Student: How does a binder grip a site that mixes acidic side chains, aromatic rings and loops with exposed backbone?

Tutor: It has to match charges, cover nonpolar surface and replace the hydrogen bonds that polar groups make with water. Our target, a DUF3888 domain-containing protein from Bacillaceae, poses that problem to a nanobody. All structures and outcomes here come from computation, not experiment.

Student: The target sequence is: MKRILFVIIVVSIFTPLKADAHSQQDIYLRDDLILELLAPQINKEIIDHFGTSKQYDCAQVINITKNEQGSYKFTVDLQMVTFEGAHNPPSYVVNMTLSNDDSGWNWRAIKFKSKLWDPTKKVPCRDPL

The starting nanobody is: QVQLVETGGGLVQAGGSLRLSCVASGGTISNYYMGWFRQAPGKERDFVAGIDWKTGTTYYQDSVKGRFTISRDNAKNTVYLQMNSLKPEDTAVYYCKAVPRNSGRYRSSDEVWGRGTLVTVSS

In silico complex, binder last:
């Protein structure tokens, strides 16, 4: 009786993996929608920082905070990688924090950092959908 | 849909010159970034040179800077790559690429590639 229970417990450990994969895919899909909806503000912040527009890749939602319970005011931490032309150096890893806390309607950067990326290193991208 | 056809590849001696052409058809390219990429045997496809069609701004890989010149002819809907002082290391299949000129998130699904033209540089 006790030996059969240990075998059943070991088999049940392998069942959650499928549920996590579906949940991960849903998170990434929602993140892509967030990034697309925020694209006008992301582009404005890039122009304001670099003095010119840039394309970017490897965009990720790093963190989302609801600023107050019962509000729709958020703080969103984003990361992306800029490049010249079609994926040419120099590349910058950009971290920006956007919020709609001021008026509830308008997004703005409350933090913006960029770092020149070493082209010999793997670019920090999330796994593909 | 925009289509790209490369021409001008061939066999050339080291120190020689070649001019590659990329003719675009089937659409408007006035708001495209266009460029040349190359793939040597057993290597990944690498950037060579690019041009913002709208502004005329040019970009070059360090290894070709001063030897290669990218240019455009608006009337012929054509991008050129003038390759001078060729080296055996320049041997590759050369590809033309077009992407819409954007200020946003890169979309690989918007890339248009030619079929490539072989350049062989003998020593």
């Amino acid at each position: 009786m006790k030996r059969i229970l240990f075998v059943i417990i070991v088999v049940s450990i392998f069942t959650p993996l499928k549920a996590d994969a579906h949940s991960q895919q849903d998170i990434y899909l929602r993140d892509d929608l967030i990034l697309e909806l925020l694209a006008p503000q992301i582009n404005k912040e890039i122009i304001d920082h670099f003095g010119t527009s840039k394309q970017y890749d490897c965009a990720q939602v790093i963190n989302i905070t609801k600023n107050e319970q019962g509000s729709y005011k958020f703080t969103v931490d984003l990361q992306m990688v800029t490049f010249e032309g079609a994926h040419n150096p120099p590349s910058y890893v950009v971290n920006m924090t956007l919020s709609n806390d001021d008026s509830g309607w308008n997004w703005r950067a409350i933090k913006f950092k960029s770092k020149l990326w070493d082209p010999t290193k793997k670019v920090p991208c999330r796994d593909p959908l | 849909q925009v289509q790209l056809v490369e021409t001008g590849g061939g066999l050339v001696q080291a120190g020689g010159s070649l001019r590659l052409s990329c003719v675009a058809s089937g659409g408007t390219i006035s708001n495209y970034y266009m460029g040349w990429f190359r793939q040597a045997p057993g290597k990944e496809r690498d950037f060579v040179a690019g041009i913002d069609w709208k502004t005329g701004t040019t970009y070059y890989q360090d290894s070709v800077k001063g030897r290669f010149t990218i240019s455009r002819d608006n009337a012929k809907n054509t991008v050129y790559l003038q390759m001078n002082s060729l080296k055996p290391e320049d041997t590759a299949v050369y590809y033309c690429k077009a992407v819409p000129r954007n200020s946003g998130r890169y979309r690989s699904s918007d890339e248009v590639w030619g079929r490539g033209t072989l350049v062989t540089v003998s020593s």

Tutor: Numbering is sequential along each chain, without an antibody scheme. The best design so far is the reference, and each new design is made from it and compared with it.

Student: What about aspartate in place of the binder's Asn102 and glycine in place of Tyr106?

Tutor: Asn102 rests against the target's Gln55. Tyr106 pairs its backbone with the target's Tyr56 and packs against Asp57, Phe83 and His87. Predicted binding is reduced, and no reliable pose emerges. Losing the ring may be costly, but the substitutions aren't separated.

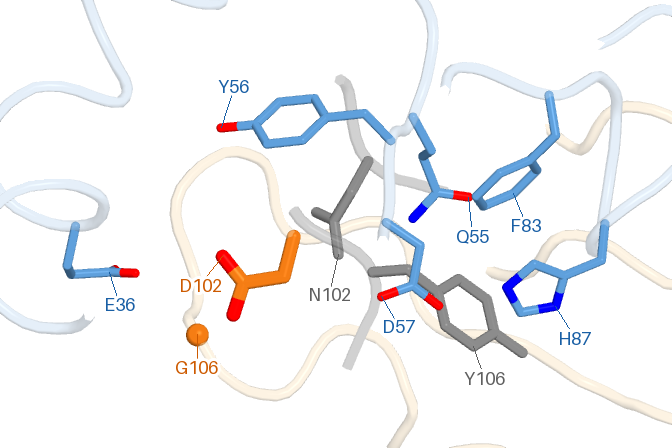
Gly106 and Asp102 are overlaid on the earlier pose near the target's Gln55, Tyr56 and Phe83, with old side chains gray, new ones orange and target residues blue. In every panel, a dashed line is a polar contact in that particular model; some don't hold up in repeat predictions, and the text doesn't count them.

Student: And tryptophan in place of Tyr33, isoleucine in place of Lys97 and aspartate in place of Ser103?

Tutor: Tyr33 covers the target's Gly85 and Ala86, Lys97 grazes Ala86, and Ser103 brushes Asn43 and the stretch from Ser53 to Gln55. This scores below the reference. Its placement is uncertain, so contacts can't explain why.

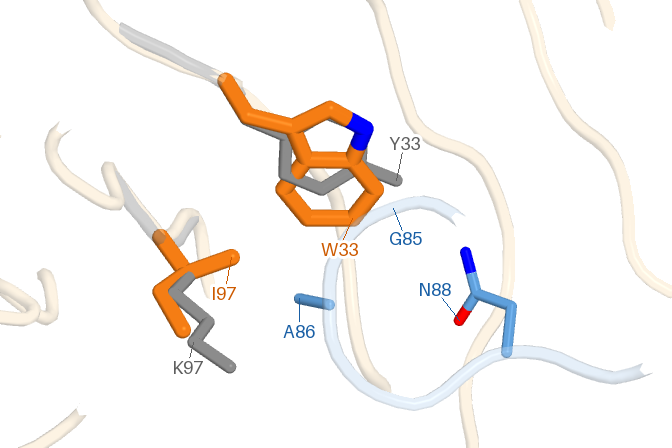
Trp33 and Ile97 are overlaid on the earlier pose by the target's Gly85, Ala86 and Asn88.

Student: How does threonine in place of Ser103 fare with aspartate in place of Gly104?

Tutor: Ser103 has only those light contacts, while Gly104 hydrogen-bonds backbone to backbone with the target's Tyr56. The pair is computed to be unfavorable, with no dependable pose. Either substitution could be responsible.

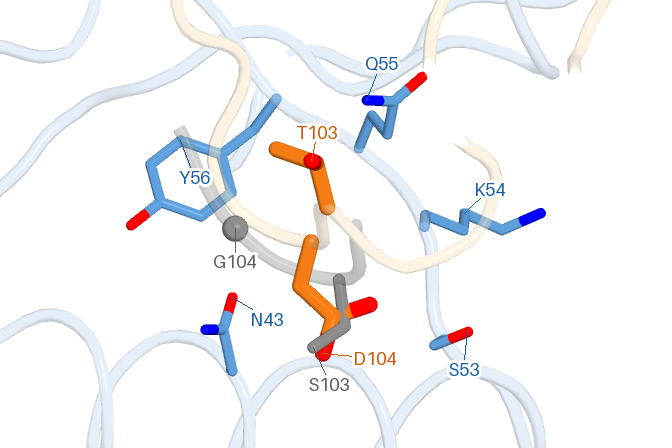
Asp104 and Thr103 appear with the target's Asn43, Gln55 and Tyr56.

Student: Suppose the only substitution is glutamate in place of Gly104.

Tutor: That isolates the glycine paired with the target's Tyr56. Predicted affinity decreases, and the pose is unresolved. Backbones this close may leave no room for a side chain, or the loop may need glycine's flexibility.

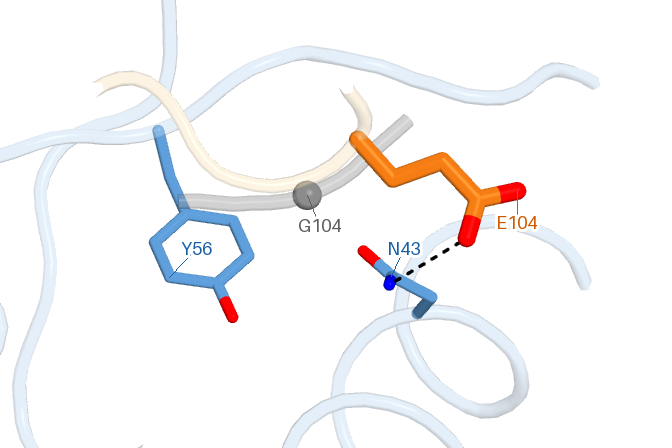
Glu104 appears with the target's Asn43 and Tyr56.

Student: What about arginine in place of Tyr33, isoleucine in place of Val99 and methionine in place of Asn102?

Tutor: Tyr33 lies on the target's Gly85 and Ala86, Val99 has no consistent contact, and Asn102 meets Gln55. Predicted binding is greatly improved, and this becomes the reference.

Arg33 hydrogen-bonds to the target's Gln55 and packs against it and Gly85. Ile99 reaches Phe83 and Ala86, while Met102 only skims Gln55. The binder's Phe37 also gains contact with Ala86, Lys97 bonds to Ala86's backbone, and Gly104's backbone bonds to Asn43. Arginine's reach and isoleucine's extra carbon plausibly seat the binder better, though neither can be credited alone.

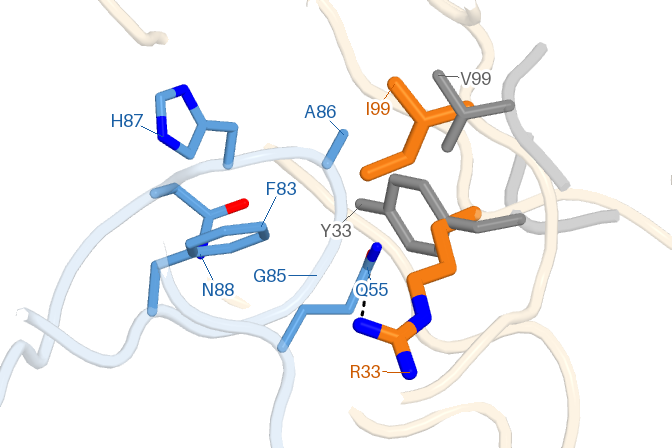
Arg33 and Ile99 appear with the target's Gln55, Phe83, Gly85 and Ala86.

Student: And aspartate in place of Gly50 with phenylalanine in place of Ile99?

Tutor: Gly50 hardly meets the target's Asn88, and Ile99 sits against Phe83 and Ala86. The design scores far below the reference. Asp50 hydrogen-bonds to Asn88 and to Ala86's backbone, but Phe99 gives up isoleucine's packing and merely grazes Gln55. Lys97 loses its bond to Ala86. Despite new contacts elsewhere, the ring may fit poorly, or burying aspartate may cost more than its bonds repay.

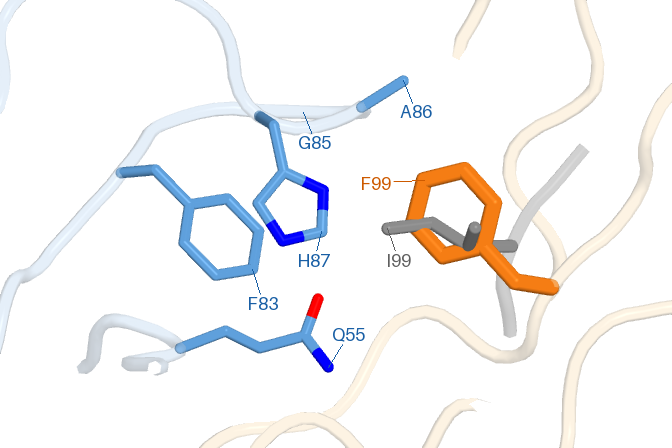
Phe99 appears with the target's Gln55, Phe83 and Ala86.

Student: What happens with serine in place of Tyr59, proline in place of Gly104 and lysine in place of Tyr106?

Tutor: Tyr59 leans on the target's Glu84 and Pro90, Gly104 bonds to Asn43 and Tyr56, and Tyr106 lies against Asp57, Phe83 and His87. Predicted affinity decreases sharply, leaving no credible pose. Two rings are gone, and proline has no backbone NH to donate, so several causes are possible.

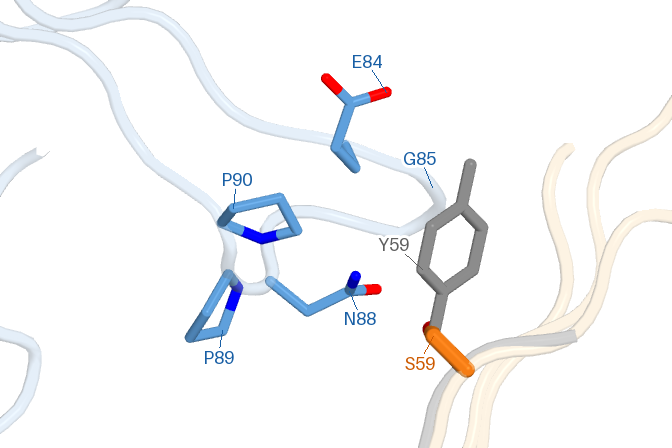
Ser59 is overlaid on the earlier pose near the target's Glu84 and Pro90.

Student: How about asparagine in place of both Met34 and Gly104, with arginine in place of Tyr106?

Tutor: Met34 just brushes the target's Ala86, while Gly104 and Tyr106 both pair with Tyr56. This is computed to be strongly unfavorable, and the binder can't be placed reliably. Disturbing that pairing is one possible reason.

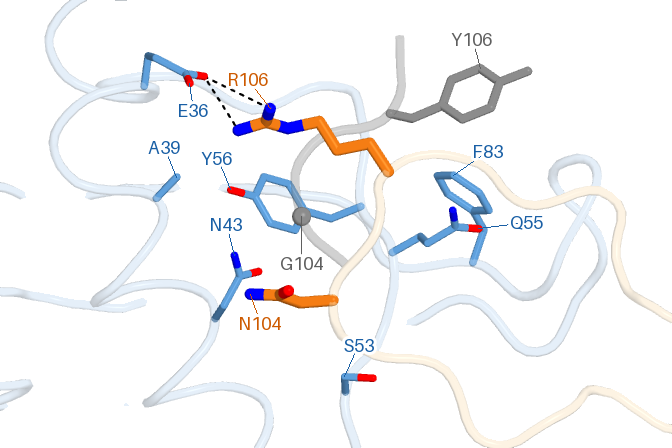
Arg106 and Asn104 appear with the target's Glu36, Asn43, Tyr56 and Phe83.

Student: And phenylalanine in place of Tyr59, arginine in place of Gly104 and lysine in place of Arg105?

Tutor: Tyr59 contacts the target's Glu84 and Pro90, and Gly104 bonds to Asn43 and Tyr56. Arg105 forms a salt bridge with Asp32 and packs against Tyr56 and Ala59, close to the like-charged Arg126. Predicted binding is much reduced, with no trustworthy pose. Two substitutions are conservative, so I suspect losing the glycine, without proof.

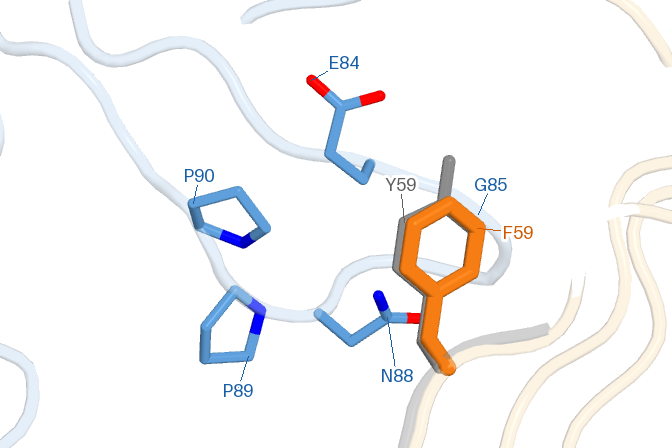
Phe59 is overlaid on the earlier pose near the target's Glu84 and Pro90.

Student: What about tryptophan in place of Met34 and serine in place of Gly50?

Tutor: The old residues only graze the target, at Ala86 and Asn88 respectively. The pair scores above the reference and replaces it. Ser50 hydrogen-bonds to the target's Asn88 and packs against Gly85, which the binder's Tyr59 now reaches too. Trp34 still scarcely meets Ala86. Aspartate also bonded to Asn88, so serine's small size and neutrality may matter, but tryptophan's share is unknown.

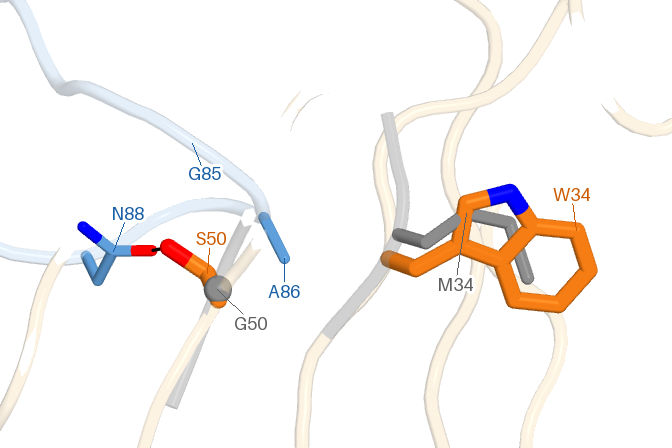
Ser50 and Trp34 appear with the target's Gly85, Ala86 and Asn88.

Student: What does phenylalanine in place of Arg33 do?

Tutor: Arg33 hydrogen-bonds to the target's Gln55 and lies against Gly85. Predicted affinity decreases steeply. The ring keeps the Gly85 contact but cannot make the bond. The binder's Phe37 loses Ala86, and Tyr59 loses Gly85 and a hydrogen bond to Glu84, though other contacts appear. Arginine seems to steady the wider interface by spanning two target loops.

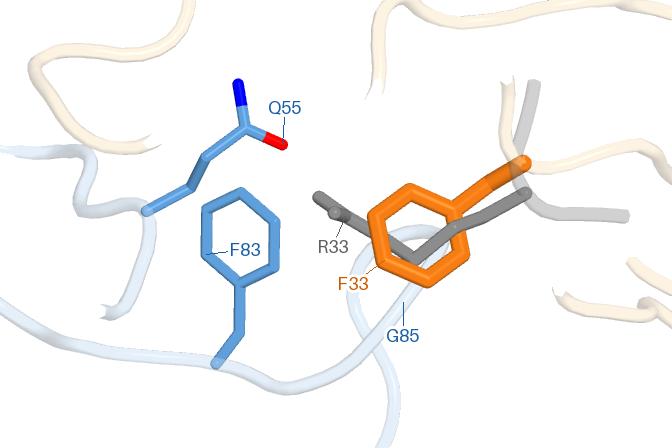
Phe33 appears with the target's Gln55, Phe83 and Gly85.

Student: And isoleucine in place of Ser103?

Tutor: Ser103 lightly touches the target's Asn43, Ser53 and Gln55. The substitution is computed to be favorable and is carried forward. Ile103 packs against Ser53, probably because a larger nonpolar side chain fills space that serine leaves open.

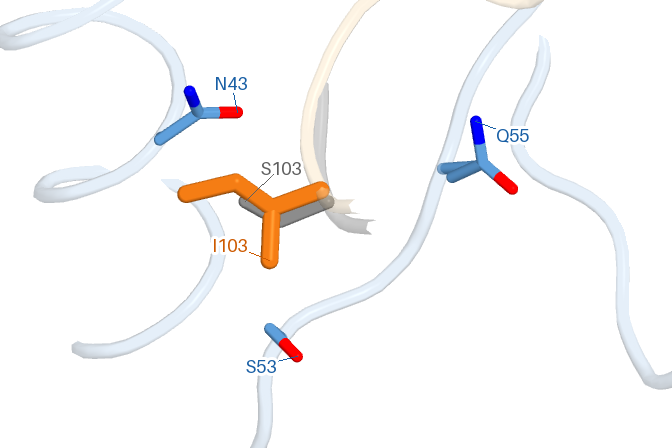
Ile103 appears with the target's Asn43, Ser53 and Gln55.

Student: How does phenylalanine in place of Tyr59 fare with asparagine in place of Gly104?

Tutor: Tyr59 now hydrogen-bonds to the target's Glu84 and packs against it, Gly85 and Pro90. Gly104 retains its bonds to Asn43 and Tyr56. The design scores far below the reference and has no settled pose. Removing the hydroxyl and crowding the glycine position could each contribute.

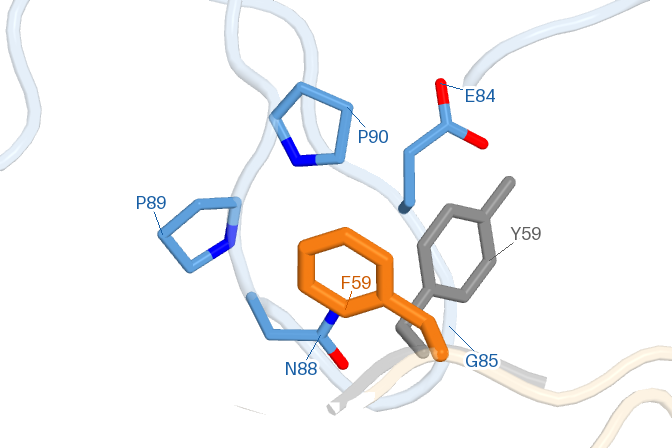
Phe59 is overlaid on the earlier pose by the target's Glu84, Gly85 and Pro90.

Student: What about alanine in place of both Ser50 and Tyr59, with lysine in place of Ile103?

Tutor: Ser50 and Tyr59 bond to the target's Asn88 and Glu84 respectively, and Ile103 rests on Ser53. Predicted binding is heavily reduced, and the pose is doubtful. Alanine can make neither side-chain bond, which may explain part of it.

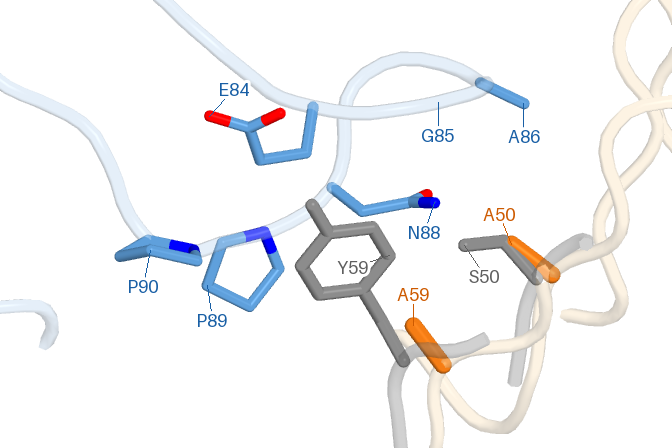
Ala59 and Ala50 appear with the target's Glu84, Asn88 and Pro90.

Student: Suppose we have tyrosine in place of Arg105 and leucine in place of Tyr106.

Tutor: Arg105 pairs with the target's Asp32, and Tyr106 covers Asp57, Phe83 and His87. This is computed to be highly unfavorable, with no convincing placement. Losing the charge, the flat ring at 106 or both could account for it.

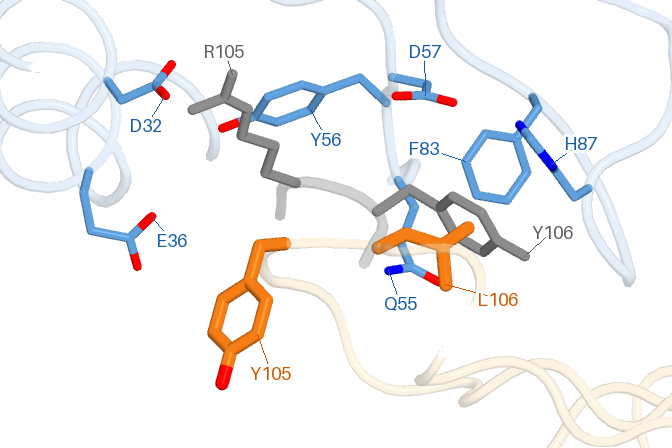
Tyr105 and Leu106 are overlaid on the earlier pose near the target's Asp32, Tyr56 and Phe83.

Student: And phenylalanine in place of Tyr59, glycine in place of Ile99 and glutamine in place of Arg105?

Tutor: The old residues contact the target's Glu84, Ala86 and Asp32 respectively. Predicted affinity decreases greatly, and no firm pose emerges. The groups supplying a hydrogen bond, nonpolar packing and a salt bridge vanish together, so their costs can't be separated.

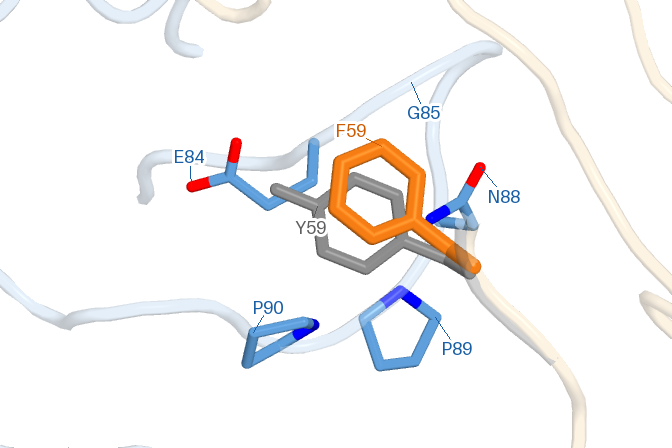
Phe59 is overlaid on the earlier pose beside the target's Glu84 and Pro90.

Student: What about arginine in place of Tyr59 alone?

Tutor: Tyr59 bonds to the target's Glu84 and packs along Glu84, Gly85 and Pro90. The design scores far below the reference, without a reliable pose. Arginine could in principle pair with glutamate, but its charge apparently can't substitute for a rigid ring tipped with a hydroxyl.

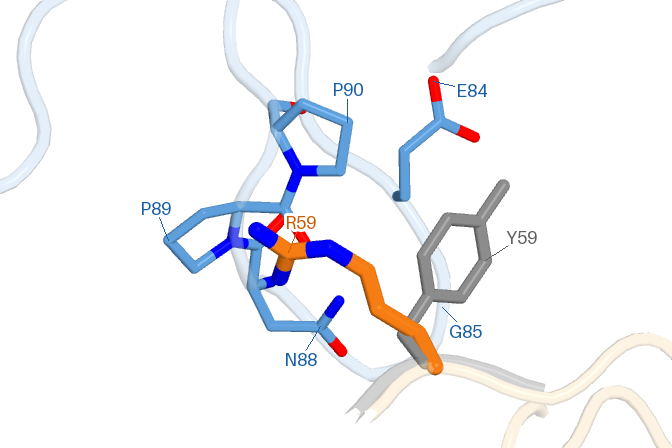
Arg59 is overlaid on the earlier pose near the target's Glu84, Gly85 and Pro90.

Student: Which design is best overall?

Tutor: The one carrying Arg33, Trp34, Ser50, Ile99, Met102 and Ile103. It scores far above the start, with a confidently predicted interface.

Its sequence is: QVQLVETGGGLVQAGGSLRLSCVASGGTISNYRWGWFRQAPGKERDFVASIDWKTGTTYYQDSVKGRFTISRDNAKNTVYLQMNSLKPEDTAVYYCKAIPRMIGRYRSSDEVWGRGTLVTVSS

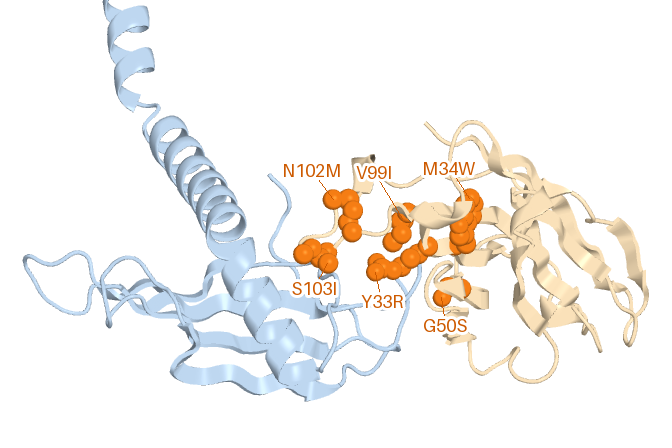
The final complex has the target in pale blue, the binder in pale orange and side chains that differ from the start as orange spheres.

Student: So what does this target want from a binder?

Tutor: The predictions favor a CDR3 loop that pairs its backbone with the target's Tyr56, using glycine at 104 and tyrosine at 106, whose ring meets Phe83 and His87. The binder's Arg105 and Arg107 form salt bridges with the target's Asp32 and Glu36, although Arg107 is never varied. Nonpolar isoleucine at 103 suits the target's Ser53.

Around the target's loop from Glu84 to Pro90, they favor arginine at 33 reaching across to Gln55, tyrosine at 59 for Glu84 and Pro90, and a small hydroxyl at 50 for Asn88. The binder's Phe37 and Ile99 enclose Ala86, Lys97 bonds to its backbone, and Phe47 rests on Asn88.

Single substitutions argue most clearly against phenylalanine at 33, arginine at 59 and glutamate at 104. Replacing Arg105 or Tyr106, adding any other side chain at 104, or putting a ring at 99 also looks unfavorable, though that evidence comes only from combined substitutions.